Shaping a minibinder against a Gloeobacter response regulator

The starting design is an 85-residue helical minibinder that lays its second and third helices against a two-component response regulator from Gloeobacter. All structures and binding effects described here come from calculation, not experiment.

Target: MRAERRTILLVENNPAAVVMVERAFRQGQLDFALKVVLDGREALLYLGGEPPYTDRESYPLPVMVISNIQMPHVSGFELLTWMRRQDHLKDIPVVMLSSSALESDSDQAYALGAFSYLIKPIGTESLINVVQSLNLS

Starting design: SLTKNQKKVIKFVKRVLKKFGSEDLLKSDEDYEKFVKKNWGNFEDFFKVMGFSDIDDIDFDGDEMDNEELLEAAEEFIKLVKKNQ

This is the structural model for those sequences.
């Protein structure tokens, strides 16, 4: 059977955080392939199918993007805004990860079309719960 | 020169790589020193994520350093940092 396993894209530049997400997926027995890119520029290349991410068998389009907001050059807000302008990406759920508990920041994320807004440090259970919401859709 | 904490973290990295058979990643004492010094901020972040507030306060000889889950996460972290260089 070809590529039945759905892909989640993690946009995260902190190696310790990447390891925690990878371990959470394993511990939660989440039936998703996790692809990781280190920043918003790389996320644009991945989602746009640009080199080195041209092969969609190796780099499938994700069913969910989990991304930091605070990133150099291309922020999570800019990434989300760009995705919502792309007909083939505009319906992909985007989970934003932020250090900010300000209501104005979460309001902005939701106004731009974020699926969820999680405040760091992210617990393993919270991460598993948001990913598992896809299984109910 | 190496700080006191850098010496402790080098010893920790050697222990982790030996435990999981990954010694081919770093071979000489110079390789370990360069790797830990170059990636000091990443090690600080790792220990914070694993629940330690500050490297200065970590007892690297304590019982918590025998935690299998911590050592497994450490190996995964070291491999990821090495791959990204």
């Amino acid at each position: 059977m070809r590529a039945e396993r759905r892909t989640i894209l993690l946009v995260e530049n902190n190696p310790a955080a990447v390891v925690m997400v990878e371990r959470a997926f394993r511990q939660g027995q989440l039936d998703f392939a996790l692809k990781v890119v280190l920043d918003g520029r790389e996320a644009l290349l991945y989602l746009g199918g640009e080199p080195p991410y041209t092969d969609r068998e190796s780099y499938p389009l994700p069913v969910m993007v989990i991304s930091n907001i605070q990133m150099p050059h291309v922020s999570g807000f800019e990434l989300l805004t760009w995705m919502r302008r792309q007909d083939h990406l505009k319906d992909i759920p985007v989970v934003m990860l932020s250090s900010s508990a300000l209501e104005s920041d979460s309001d902005q994320a939701y106004a731009l079309g974020a699926f969820s807004y999680l405040i760091k440090p992210i617990g393993t259970e919270s991460l598993i719960n948001v990913v598992q919401s896809l299984n109910l859709s | 020169s190496l700080t006191k904490n850098q010496k402790k973290v080098i010893k920790f990295v050697k222990r982790v790589l030996k435990k999981f058979g990954s010694e081919d990643l770093l071979k000489s004492d110079e390789d370990y020193e360069k790797f830990v010094k170059k990636n000091w901020g990443n090690f600080e972040d790792f220990f914070k994520v694993m629940g330690f507030s500050d490297i200065d306060d970590i007892d690297f000889d304590g019982d918590e350093m025998d935690n299998e889950e911590l050592l497994e996460a450490a190996e995964e972290f070291i491999k990821l940092v090495k791959k990204n260089q």

The site centers on a target helix running from P15 to R26. At its nonpolar end, target P15 is surrounded by binder N42, F77, L80 and V81. Nearby, binder V49 rests on target A16 and M20, and binder N84 on target L38. At the charged end, binder E72, A73 and E76 meet target R23, with E76 also reaching R26. This design is the current lead until another improves on it.

The first design combines F46M and E72R, and the predicted effect is strongly negative. No reliable bound arrangement emerges. In helix 2, F46 only grazes target A16, while E72 in helix 3 forms a salt bridge with target R23. Arginine would turn that attraction into repulsion, though losing the aromatic ring may also matter.

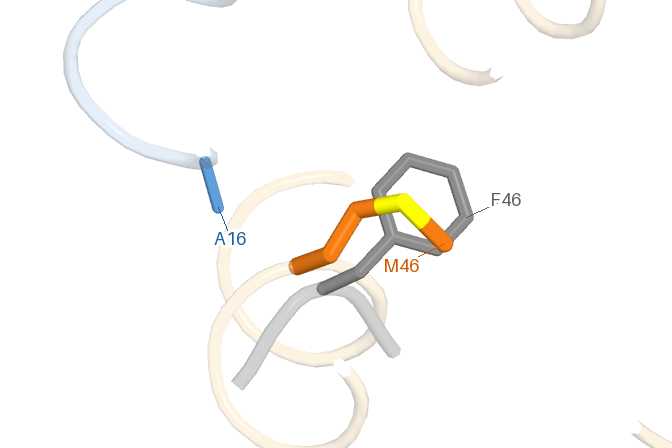
F46M beside target A16, with the old side chain gray, the new one orange and target residues blue. The close-ups each come from a single predicted structure, whose polar contacts are dashed; a bond that most other predictions lack is treated as absent in the text.

With E44K, E68D and F77L, the predicted effect is sharply negative, and the binder finds no settled position. Neither glutamate has a lasting contact with the target, whereas F77 in helix 3 covers target P15 and A16. Leucine may fill that space less well here, but its part cannot be separated from the others.

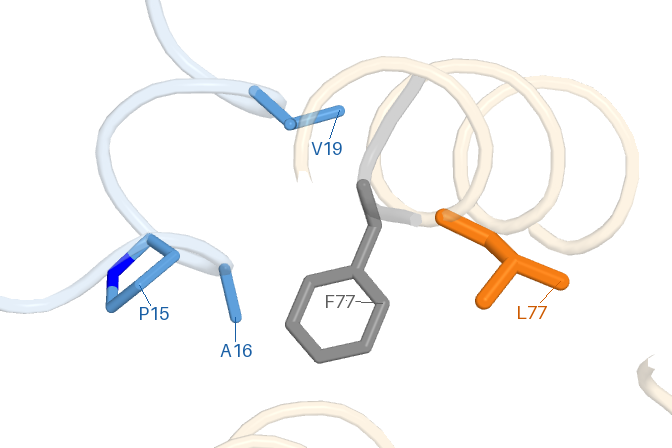
F77L near target P15, A16 and V19, overlaid on the lead's pose.

N42G, E69Q and E72K together have a large negative predicted effect, leaving the placement uncertain. Glycine removes the side chain that touches target P15 and tends to destabilize helices. The other mutations remove negative charge near target R23, and lysine probably repels the arginine that E72 attracts.

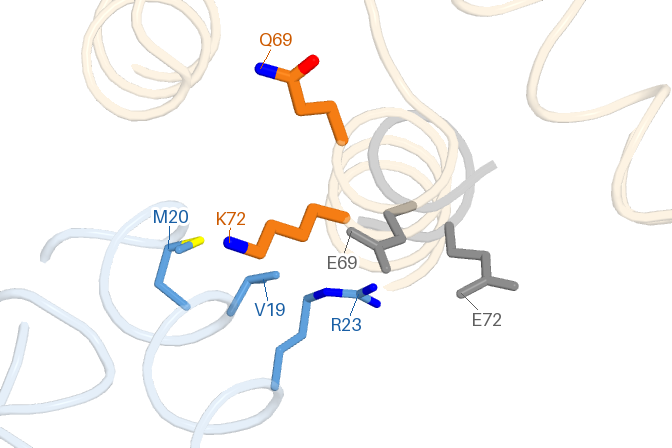
E72K and E69Q near target V19, M20 and R23, overlaid on the lead's pose.

Pairing F46M with L80A is also strongly negative in prediction, with no dependable complex. L80 in helix 3 lies against target P15 and V18, and alanine may be too short to cover them. F46M again clouds the attribution.

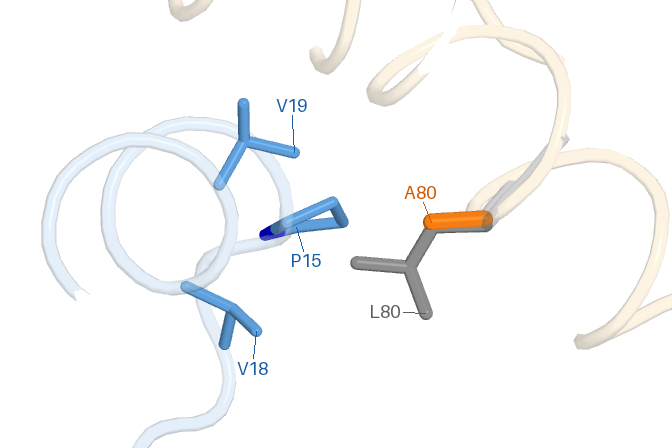
L80A near target P15, V18 and V19, overlaid on the lead's pose.

For F46M with E76D, the predicted effect is strongly negative. M46 brushes target A16 much as phenylalanine does. The clearer change is in helix 3, where E76 lies against target V19 and R23 and forms salt bridges with R23 and R26. Aspartate, one carbon shorter, loses these contacts yet stays near the like charge of target E22. The bridge from binder E72 to R23 also disappears. The right charge apparently needs sufficient reach.

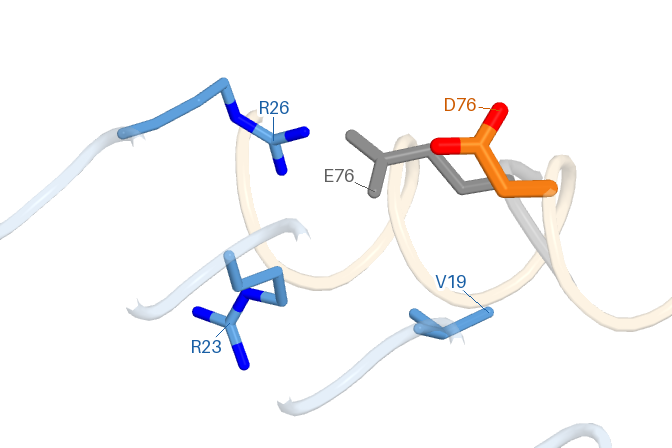
E76D with target V19, R23 and R26.

The next design carries L80F and V81N, and its predicted effect is heavily negative. The original residues both touch target P15, but the variant has no trustworthy placement. A rigid ring may crowd this patch, and asparagine brings a polar amide to a proline that cannot donate a backbone hydrogen bond.

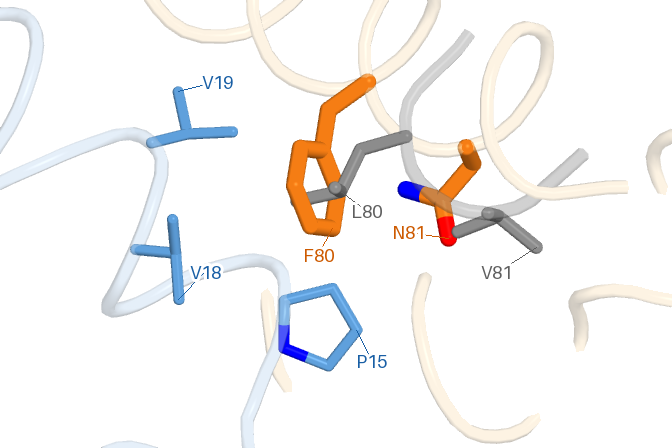
L80F and V81N with target P15, V18 and V19.

V49M and N84M have a positive predicted effect. In helix 2, M49 keeps valine's contacts with target A16 and M20 and adds A17. Near the end of helix 3, M84 retains target L38 and also reaches P15. Long, flexible, nonpolar side chains plausibly suit these edges of the site, although neither mutation is tested alone. Both are carried forward in what becomes the current lead.

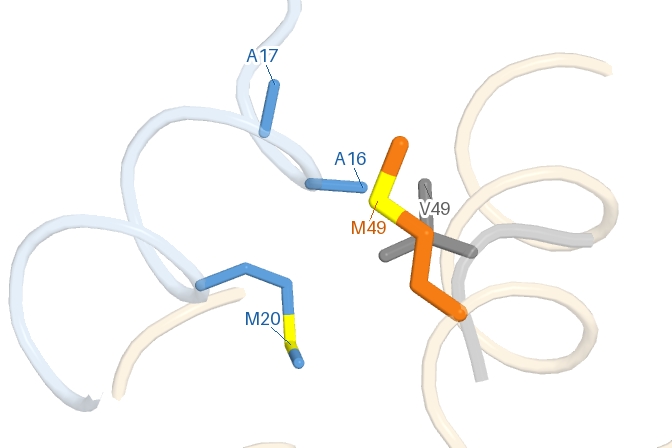
V49M with target A16, A17 and M20.

Adding F77L and V81T to this lead gives a strongly negative predicted effect and no well-defined complex. F77 and V81 both lie on target P15. Shrinking one while making the other more polar may weaken that patch in this setting.

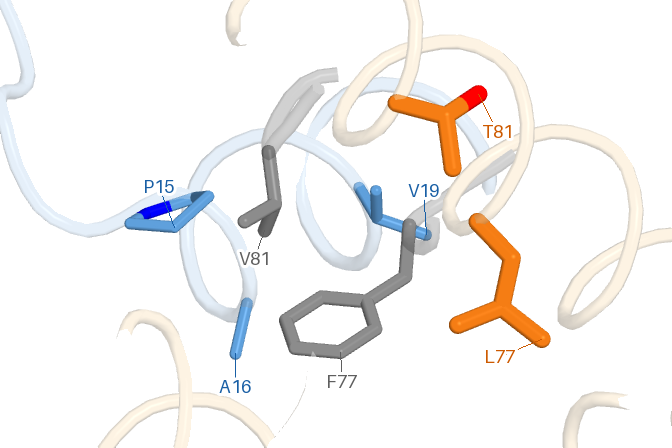
F77L and V81T near target P15, A16 and V19, overlaid on the lead's pose.

The predicted effect of F20Y, D31E and M49A is about neutral, so the lead stands. Binder positions 20 and 31 make no persistent target contact before or after. A49 still touches target M20 but gives up A16 and A17, suggesting that methionine's extra reach here is dispensable.

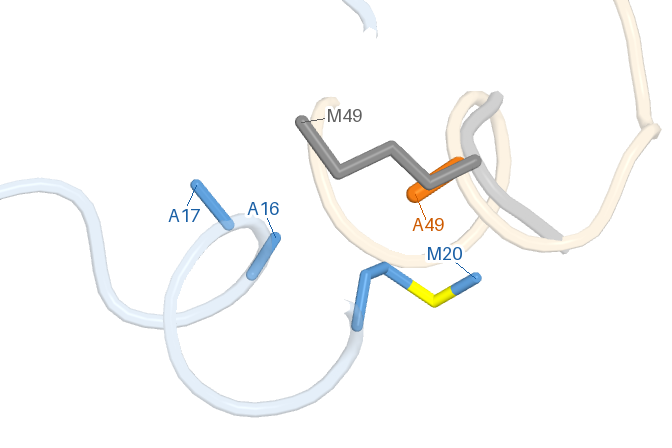
M49A with target A16, A17 and M20.

E69R, E76D and L80K prove strongly negative in prediction, and the binder's position becomes unresolved. E69 lies at the fringe of target R23 and Q27, E76 bridges to R23 and R26, and L80 covers P15 and V18. The mutations put positive charge near an arginine, shorten the bridging acid and set a charge on nonpolar surface, all plausible costs.

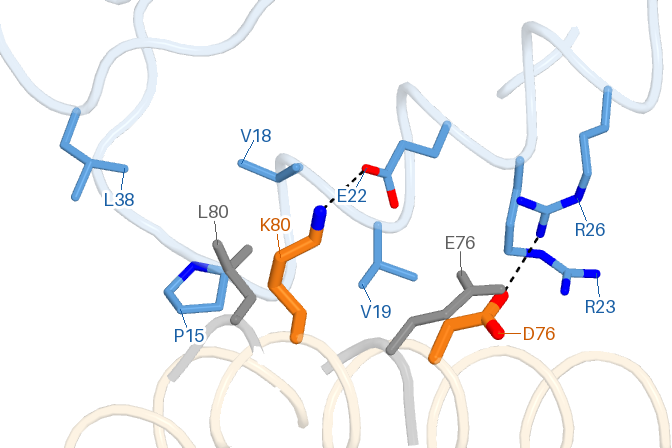
E76D and L80K with target P15, V18, V19, E22, R23 and R26.

D63E with V81T has a large negative predicted effect, again without a convincing placement. D63 sits in a binder loop with no regular target contact, and threonine swaps one methyl of V81 for a hydroxyl beside target P15. The contacts do not explain why such modest changes cost so much.

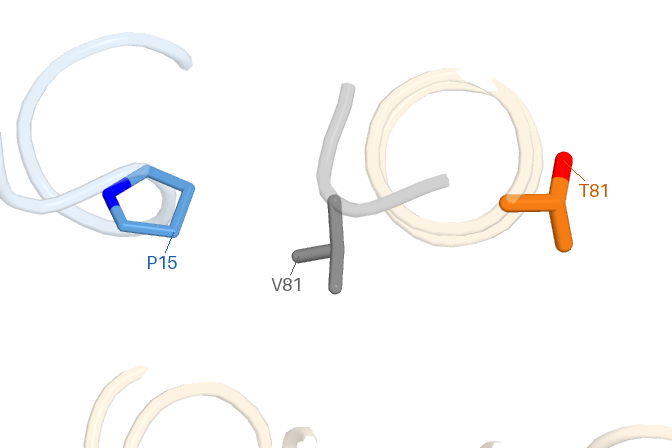
V81T beside target P15, overlaid on the lead's pose.

When F46E accompanies E76W, the predicted effect is strongly negative and no clear complex forms. Tryptophan cannot reproduce the salt bridges from E76 to target R23 and R26. Replacing F46, which scarcely meets target A16, with a charged residue might also disturb the binder's own packing.

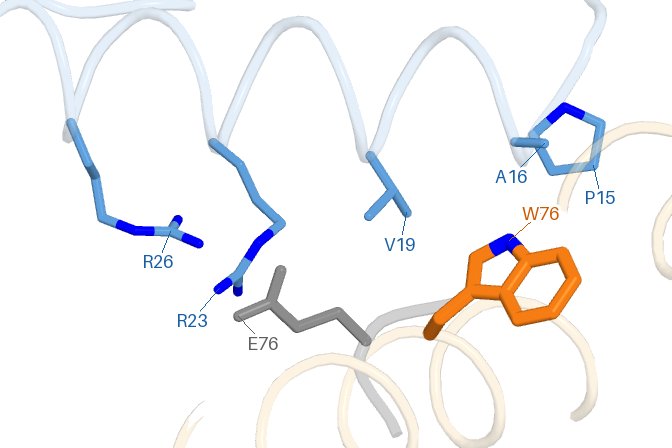
E76W near target V19, R23 and R26, overlaid on the lead's pose.

For N42Y, L80T and V81T, the predicted effect is positive. Y42 in helix 2 keeps target P15 and extends to N14. T80 holds target P15 and V18 and adds V19, while T81 stays on P15. Binder M84 gains target N13 and V18, although E72 loses its bridge to R23. A broad ring and compact threonines may let the helices settle more closely around the proline. V81T appeared in unfavorable designs earlier, so its value seems to depend on its companions. All three mutations pass into the current lead.

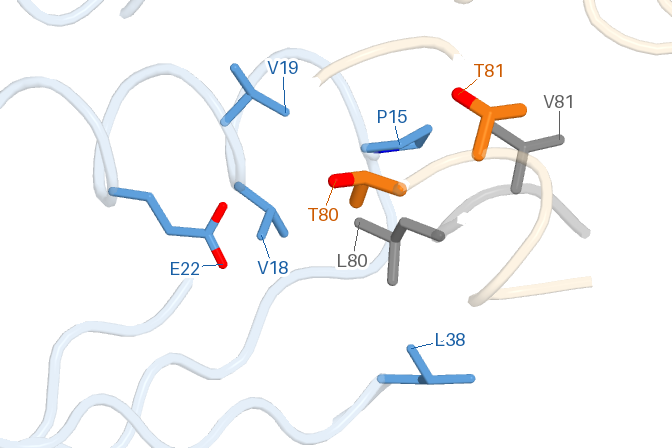
L80T and V81T with target P15, V18 and V19.

E69Q, E72A and M84F give a negative predicted effect. In this lead, E69 supplies a salt bridge to target R23, which neutral Q69 only skims. Position 72 has little contact with R23 either way. F84 keeps methionine's contacts with target N13, P15 and V18 and adds L38, so the lost charge is a likelier cause than lost packing.

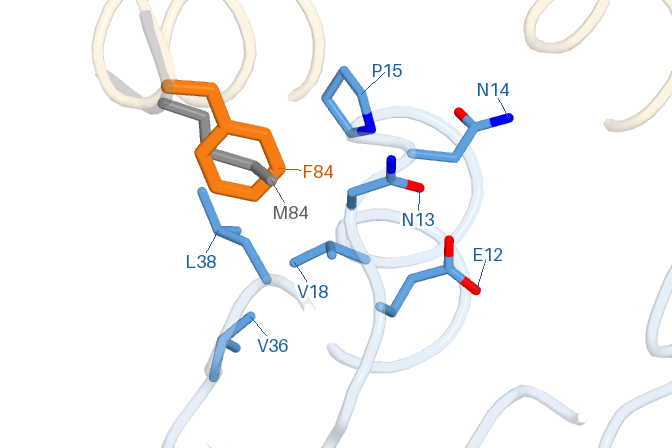
M84F with target N13, P15, V18 and L38.

With M49F and F77L, the predicted effect is essentially neutral, and the lead is unchanged. F49 keeps target A16, A17 and M20 and reaches P121, while L77 retains P15 and A16. Leucine can therefore serve at 77 in this context, perhaps helped by the larger residue at 49 or by the mutations already adopted.

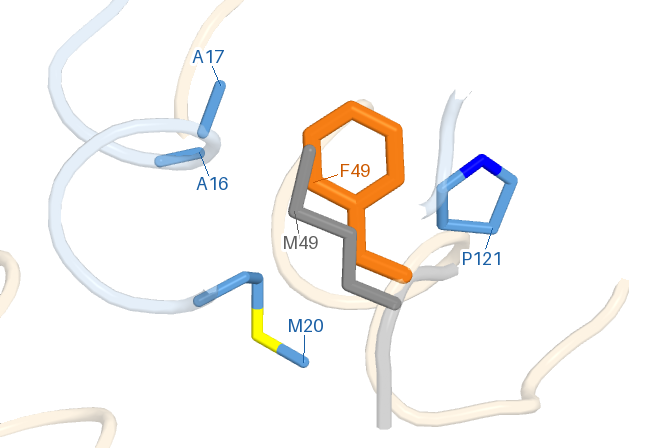
M49F with target A16, A17, M20 and P121.

Combining E69Q, F77T and T80I has a strongly negative predicted effect, with no secure placement. Glutamine cannot keep the salt bridge to target R23, and threonine offers target P15 and A16 far less surface than F77. Isoleucine adds bulk where T80 meets target P15, V18 and V19. Any of these could contribute.

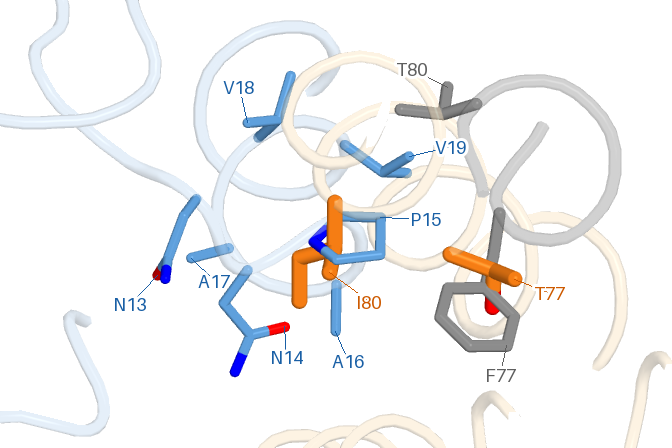
T80I and F77T near target P15, A16, V18 and V19, overlaid on the lead's pose.

The best design overall carries N42Y, V49M, L80T, V81T and N84M. It is predicted to improve on the start, with a confidently modelled interface that also includes a hydrogen bond from binder D45 to target N14.

Final design: SLTKNQKKVIKFVKRVLKKFGSEDLLKSDEDYEKFVKKNWGYFEDFFKMMGFSDIDDIDFDGDEMDNEELLEAAEEFIKTTKKMQ

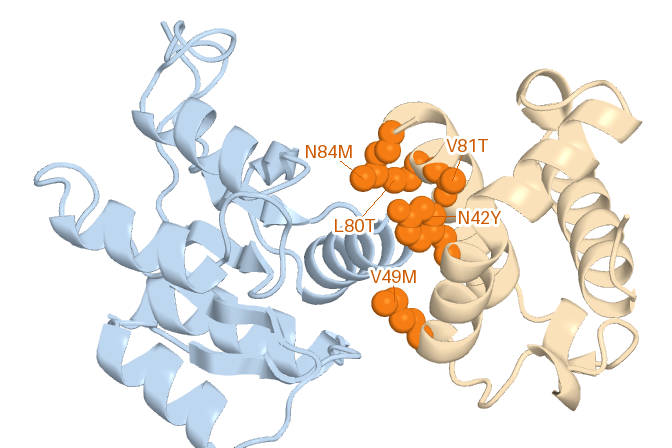
The final complex, with the target pale blue, the binder pale orange and side chains that differ from the start as orange spheres.

The predictions favor a binder that encloses target P15 and its neighbors with uncharged side chains. The best combination has tyrosine at binder position 42, a sizable hydrophobic residue at 77, compact threonines at 80 and 81, and methionine at 84. These choices emerge in groups, so their separate contributions remain uncertain. Binder position 49, facing target M20, appears to accept nonpolar residues from alanine to phenylalanine.

At the charged end, the predictions favor a full-length glutamate at binder position 76 for target R23 and R26, supported by another acid near R23, which is E69 in the final design. They disfavor designs that put positive charge at binder positions 69 or 72, shorten or replace E76, or place alanine, phenylalanine or lysine at 80. Binder F46 is also best left alone, since every design that changes it fares poorly, though always alongside another mutation.